Researcher: The target is a HEPN domain-containing protein from the TACK group: MADPYVEVLRRRSLGFLDNAKDSFQRGDYDLTLFHIEQFLQLYLKHLLYKKIGAYPKSHSLTLLFKEVQKVYANDALSEFYSKNLETVNLLEDVYITSRYLPREYDRELAERLLKFAEKALEVLKWPERR

The starting nanobody, numbered sequentially along its chain, is: QVQLVESGGGLVQAGGSLRLSCAASGFTVSDHIMYWYRQAPGKEREWVAAIGGPRARTRYADSVKGRFTISRDNAKNTVYLQMNSLKPEDTAVYYCNVILEGRNGRVRDYWGQGTQVTVSA

Predicted complex (target, then binder):
């Protein structure tokens, strides 16, 4: 008995990743980073919903990663998170400050974070792997 | 101040029942995922059950599915674990747990002191 909301959350999260790629191609690197953050936030909520049928109201990527680690017991995911704390914190800051920010992010950073997002997806797709 | 206080543990014969309570203060339980964990002697702490979301959705470890029920009373800011058909392998210290973000932005696990459940053959 699959809950269809599991698939809705997954598709919407991947839609944000697609939007990040589109924004990158248009040279809108601020929106690129914003959409990467939205992708991760929603994908982590998707994983929690899939496993336990709920997710917190929080927008904190740190909180969401810790929650996913608690319910999936995945060493590769835990290692990925701990090795990438600085990048996760940057994306979290982008979400908090981003839409009115006068600061512009450069192409090199946006490209690096897109590669990070693709790697994150590969780790998160296999949440039951030890 | 965030505080979790477990109660309701004790000694019970196999097949019996116990109800654990986790009284929470310093945050609103309905805004978060609340967990029960347990730790048997010489073993790592293991997840037992979770409750969260506005509809109070629940999940269980396979080892307790069908026997344990997690619930919450939002008016009392309290989470419960109803344990039925208890087995000796359920013997453990049971902990209530939440992950919160403080005002300084730090994300931390909060644990209660635990309540001992002992199931005799």

Modeller: All structures and effects on binding here are computed rather than measured.

Researcher: Does G52A, in the binder's CDR2, give the target a stronger partner?

Modeller: Yes, a stronger one is predicted, and it becomes the working design. The starting nanobody has no reliable placement, whereas this candidate settles with A52 grazing target I52 and A54. With so little contact, alanine may help by restricting the loop's flexibility.

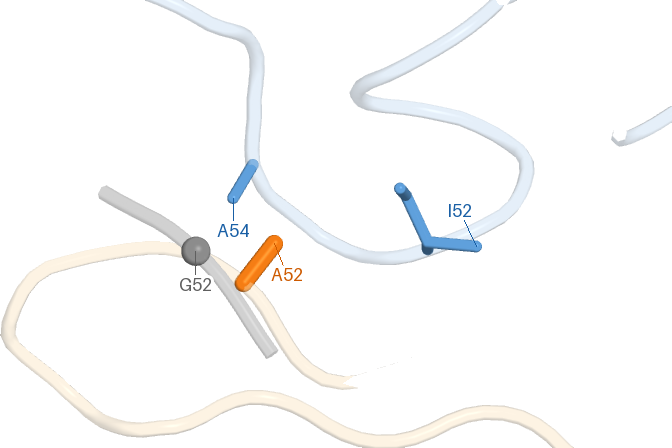
G52A beside target I52 and A54, with the old side chain gray, the new one orange and target residues blue. In every panel, a dashed line is a polar contact in that particular model; the discussion ignores those that don't recur across predictions.

Researcher: How does R57P+V107E affect recognition of the target?

Modeller: Predicted recognition suffers badly. Binder R57 rests on target G53, and V107 in CDR3 lies against target T62, L63 and K66; the candidate cannot be placed reliably. Proline may distort CDR2, or glutamate may suit the leucine contact poorly.

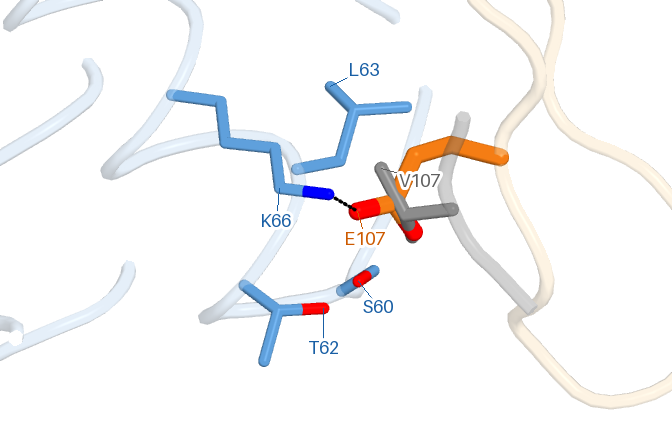
V107E beside target S60, T62, L63 and K66.

Researcher: What does R57E+R108K do to complex formation?

Modeller: It is predicted to be disfavoured, with no clear docking. Binder R108 makes no consistent target contact, so reversing the charge beside target G53 is the likelier cause, though neither replacement is isolated.

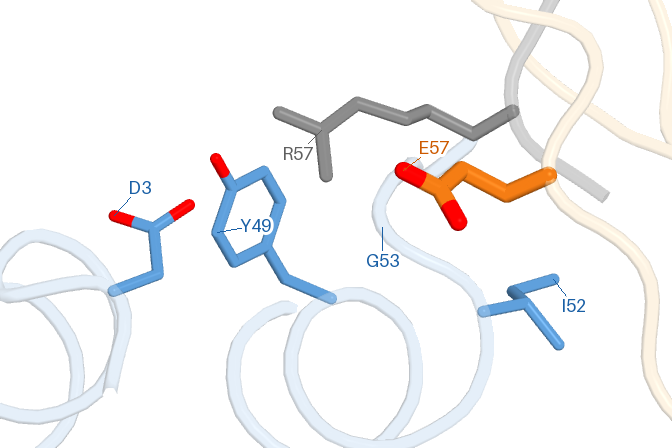
R57E beside target D3, Y49, I52 and G53.

Researcher: Does Y35P+L100M disrupt association?

Modeller: Yes, severely in the prediction, leaving the placement uncertain. Binder Y35 in CDR1 hydrogen-bonds to target E67 and lies against E67, K70 and V71, while binder L100 only brushes target L63. Proline removes both ring and hydroxyl, and may disturb the strand.

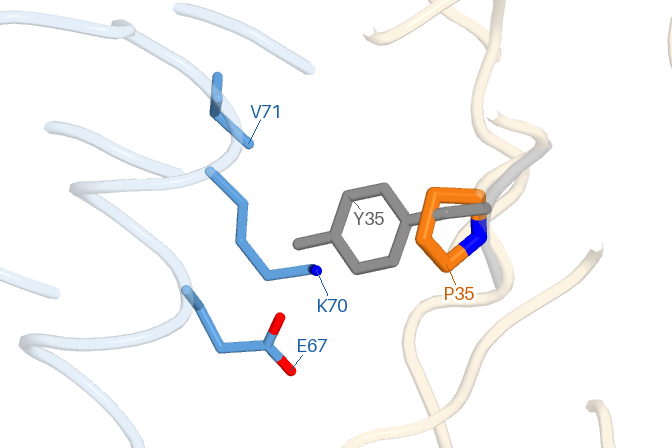
Y35P laid onto the earlier design's pose, beside target E67, K70 and V71.

Researcher: Does Y35W+G53M make a stronger partner?

Modeller: No, a far weaker one is predicted, without a dependable fit. Tryptophan stays aromatic but lacks the hydroxyl suited to target E67. Methionine may also crowd the spot where binder G53 skims target A54.

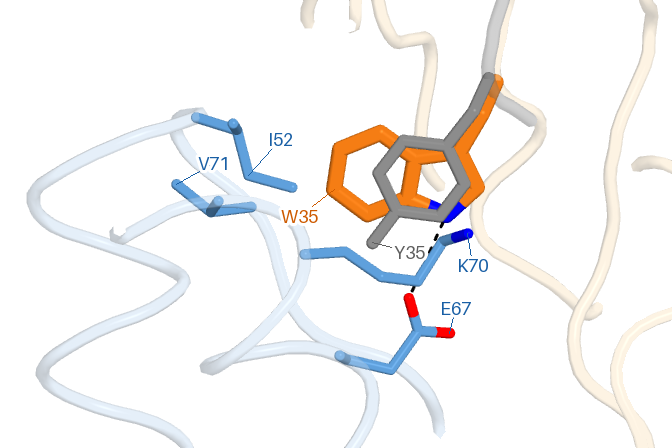
Y35W beside target I52, E67, K70 and V71.

Researcher: What is the effect of D31Y+R59D on recognition?

Modeller: Modelled recognition improves, and both replacements carry forward. In CDR1, D31 gives up a salt bridge with target K57, and Y31 finds no lasting contact. In CDR2, D59 trades arginine's hydrogen bond to the target K51 backbone for a salt bridge with that lysine, still touching K51 and I52. Either replacement could account for the gain.

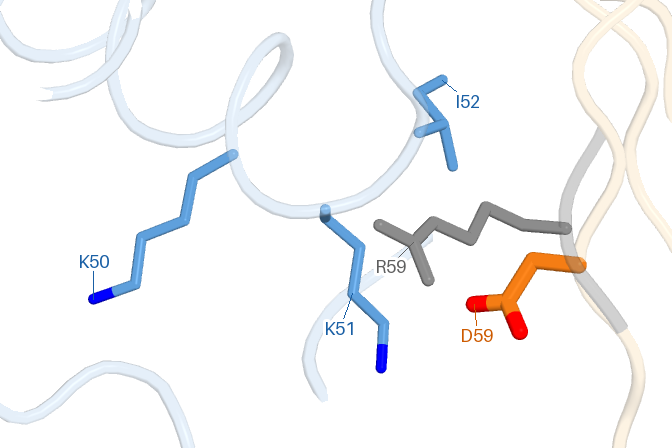
R59D beside target K50, K51 and I52.

Researcher: What do you predict for complex formation with D59R+L100T?

Modeller: It is predicted to be favoured, making this the working design. Restored R59 contacts target I52 without the salt bridge, so that bridge appears dispensable. Binder T100, like leucine, only grazes target L63.

Elsewhere, binder Y31 now lies against target K57 with a hydrogen bond between their backbones, and framework Y37 meets target K70. Binder Y35 and I99 lose packing against target E67 and L63 respectively, and binder E101 loses its hydrogen bond to target S58. The benefit may come from this broader resettling.

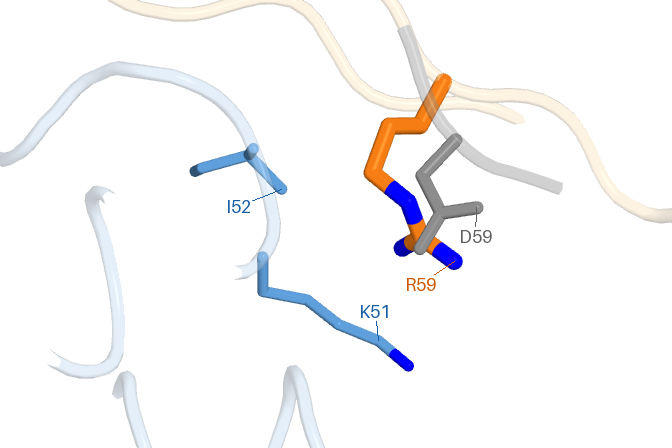
D59R beside target K51 and I52.

Researcher: Does Y31L disrupt association?

Modeller: Yes, predicted association is greatly disrupted. Leucine retains both the backbone hydrogen bond and the packing with target K57, so the contacts do not explain the loss.

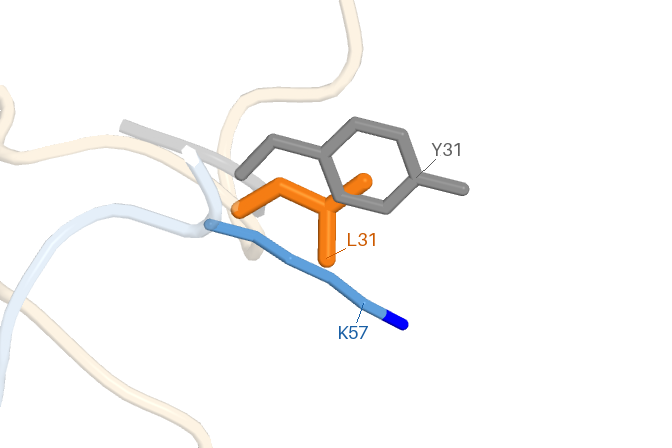
Y31L beside target K57.

Researcher: Does H32S+R57V give the target a stronger partner?

Modeller: Yes, by prediction, and both join the working design. Binder H32 skims target P56 and L63, while S32 skims only P56. V57 extends arginine's contact with target G53 to A54, and binder R59 gains a hydrogen bond to the target I52 backbone. Compact, nonpolar valine plausibly suits these small residues, though serine may contribute.

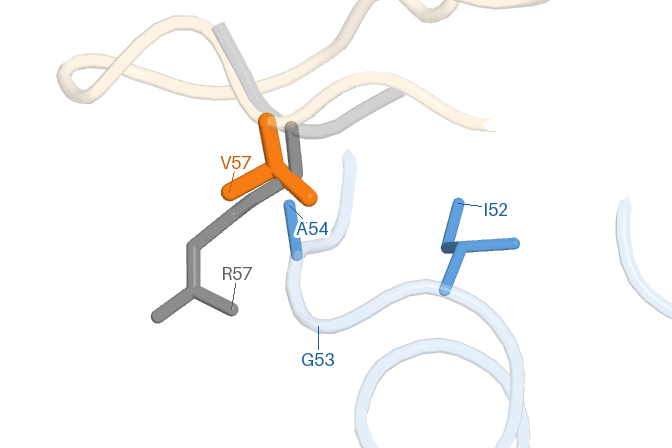
R57V beside target I52, G53 and A54.

Researcher: How does recognition respond to V57E+V107L?

Modeller: It is expected to suffer greatly, and the docking becomes uncertain. Glutamate puts charge where valine covers target G53 and A54. Leucine remains hydrophobic, but may be too long for valine's place against target T62, L63 and K66.

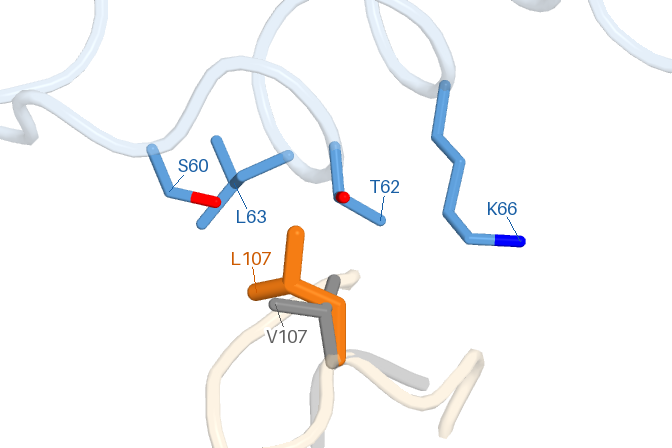
V107L laid onto the earlier design's pose, beside target S60, T62, L63 and K66.

Researcher: And complex formation with N97L+I99W, in CDR3?

Modeller: It is predicted to be strongly disfavoured, with no trustworthy arrangement. Leucine's side chain cannot reproduce the hydrogen bond from binder N97 to target K70. Tryptophan may overfill the space where I99 nestles against target K66, E67 and K70.

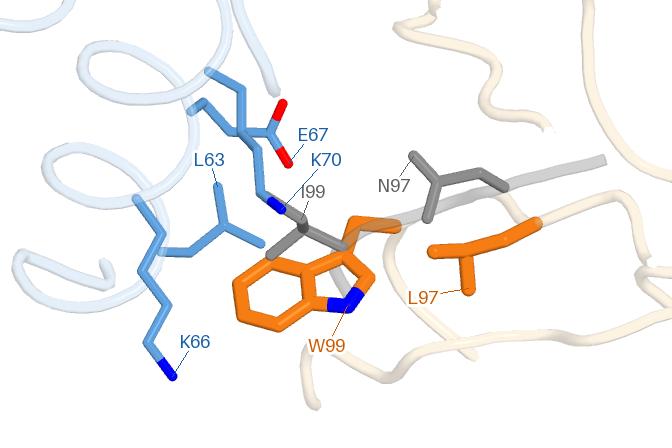
N97L+I99W beside target L63, K66, E67 and K70.

Researcher: Does A52N+V57E disrupt association?

Modeller: Yes, heavily in the model, and no settled complex emerges. Binder A52 lightly contacts target I52 and A54, beside V57 on target G53 and A54. Larger polar side chains here may shed water without finding compensating partners.

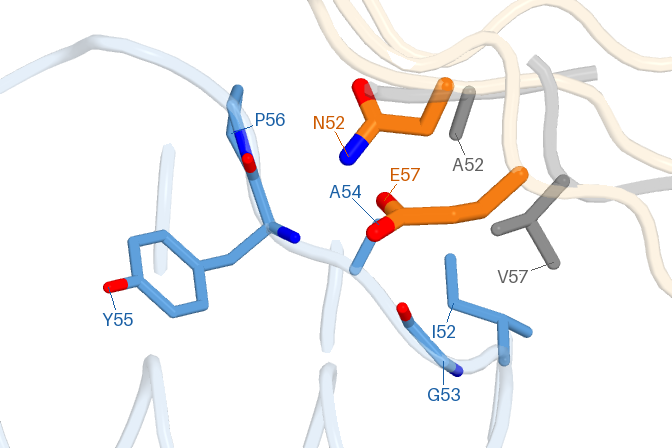
A52N+V57E beside target I52, G53, A54, Y55 and P56.

Researcher: Does Y31E+V57W make a stronger partner?

Modeller: No, a much weaker one is predicted. E31 keeps tyrosine's contacts with target K57 but adds no salt bridge. W57 only brushes target G53 and A54, and binder R59 loses its hydrogen bond to target I52. Tryptophan's bulk may hold CDR2 away, though losing tyrosine could also matter.

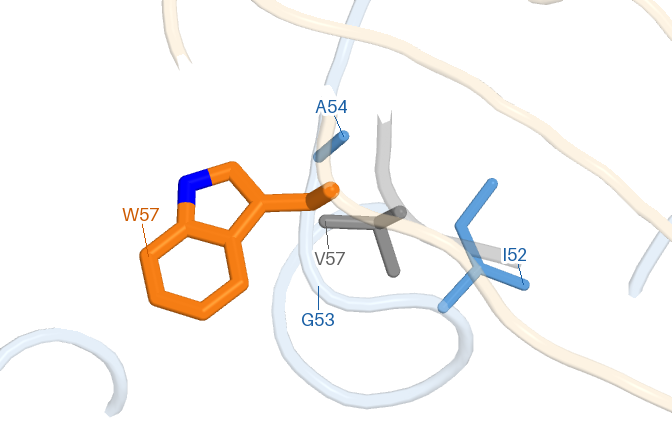
V57W beside target I52, G53 and A54.

Researcher: What does A52F+V107M do to recognition?

Modeller: Computed recognition suffers sharply, and the binder's position is unresolved. Phenylalanine may crowd target I52 and A54, which alanine just reaches. Flexible methionine may fit target T62, L63 and K66 less neatly than valine.

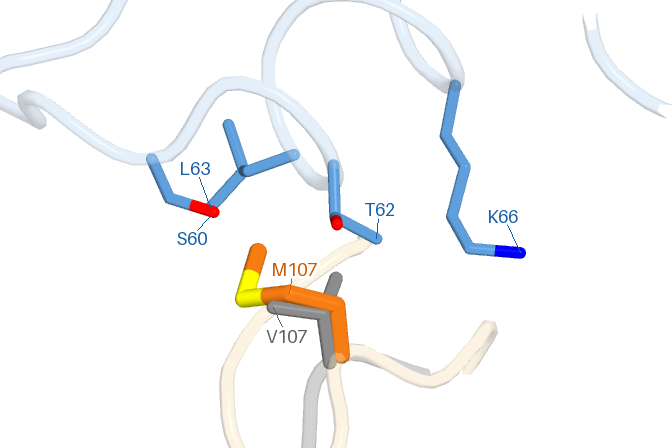
V107M laid onto the earlier design's pose, beside target S60, T62, L63 and K66.

Researcher: How does complex formation fare with N97Q?

Modeller: It is predicted to be strongly disfavoured. Yet glutamine preserves the hydrogen bond to target K70, and binder Y37 gains one to the same lysine. The contacts leave this unexplained; the longer side chain might introduce strain.

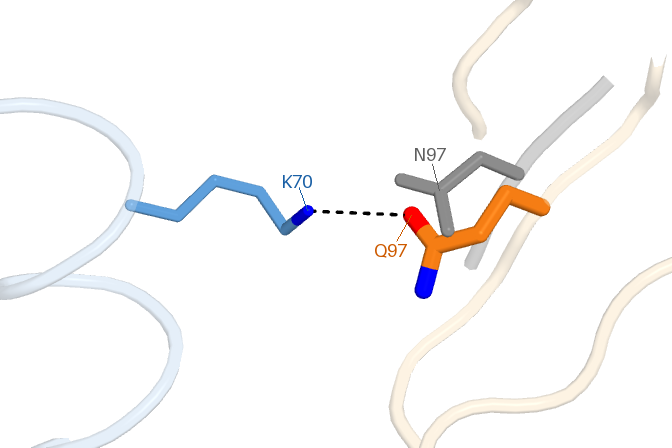
N97Q beside target K70.

Researcher: Is association disrupted by Y31M?

Modeller: Yes, a large disruption is predicted. Methionine still lies against target K57 but loses the backbone hydrogen bond, while binder R59 gains one to the target K51 backbone. Since leucine keeps the K57 bond and also fares badly, tyrosine's side chain itself probably matters.

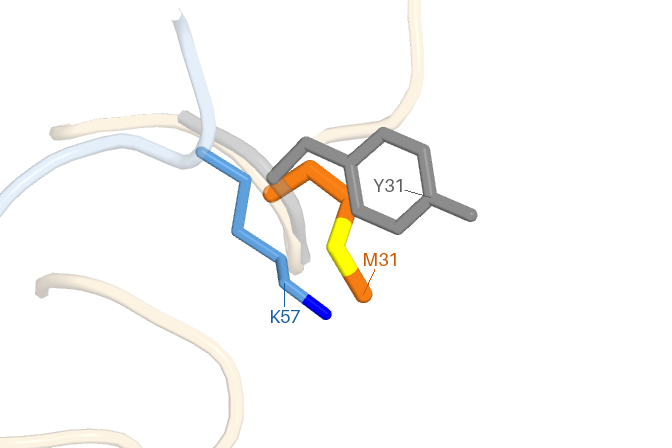
Y31M beside target K57.

Researcher: Does Y35Q give the target a stronger partner?

Modeller: No, a far weaker one is expected, with no convincing placement. Binder Y35 hydrogen-bonds to target E67 and leans on K70. Glutamine can form hydrogen bonds, but probably lacks the ring's reach and packing surface.

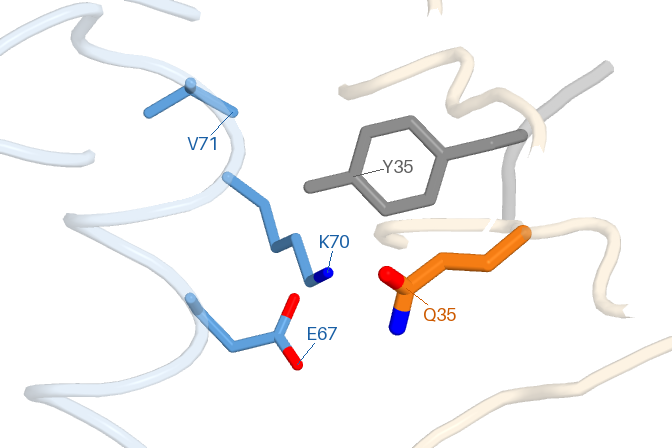
Y35Q beside target E67, K70 and V71.

Researcher: Which candidate is best overall?

Modeller: The one carrying D31Y+H32S+G52A+R57V+L100T. It is predicted to bind far better than the start, with a confidently modelled interface.

Its sequence is: QVQLVESGGGLVQAGGSLRLSCAASGFTVSYSIMYWYRQAPGKEREWVAAIAGPRAVTRYADSVKGRFTISRDNAKNTVYLQMNSLKPEDTAVYYCNVITEGRNGRVRDYWGQGTQVTVSA

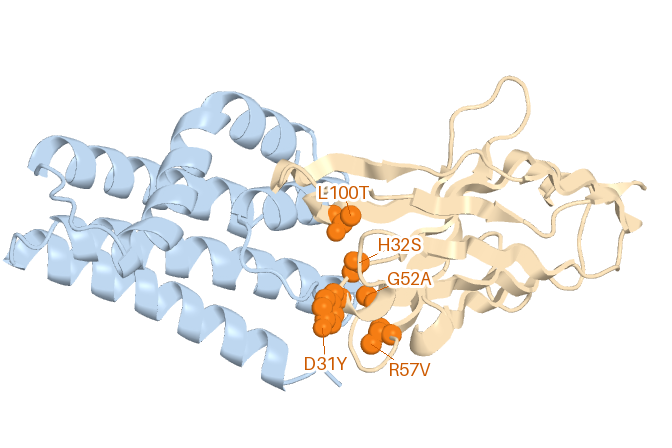
The final complex, with the target pale blue, the binder pale orange and side chains differing from the start as orange spheres.

Researcher: What does this target want from a binder?

Modeller: Along the target helix spanning T62 to K70, the predictions favour branched hydrophobic side chains: binder V107 against target T62, L63 and K66, and binder I99 against target K66, E67 and K70. Polar partners meet the charged tips, with binder Y35 hydrogen-bonding to target E67. Target K70 takes a hydrogen bond with the short amide of binder N97, a salt bridge with D109, and packing from Y35 and Y37.

Around the preceding target loop, they favour binder tyrosine 31 against target K57, small alanine at 52, and compact valine at 57 over target G53 and A54. Binder R59 hydrogen-bonds to the target I52 backbone, while hydrophobic I33 spans target I52, P56 and E67.

The predictions argue against replacing binder Y31 or Y35, or lengthening N97. Less certainly, because the evidence comes from paired replacements, they disfavour glutamate at 57 or 107, proline or tryptophan at 57, and extra bulk at 52, 99 or 107.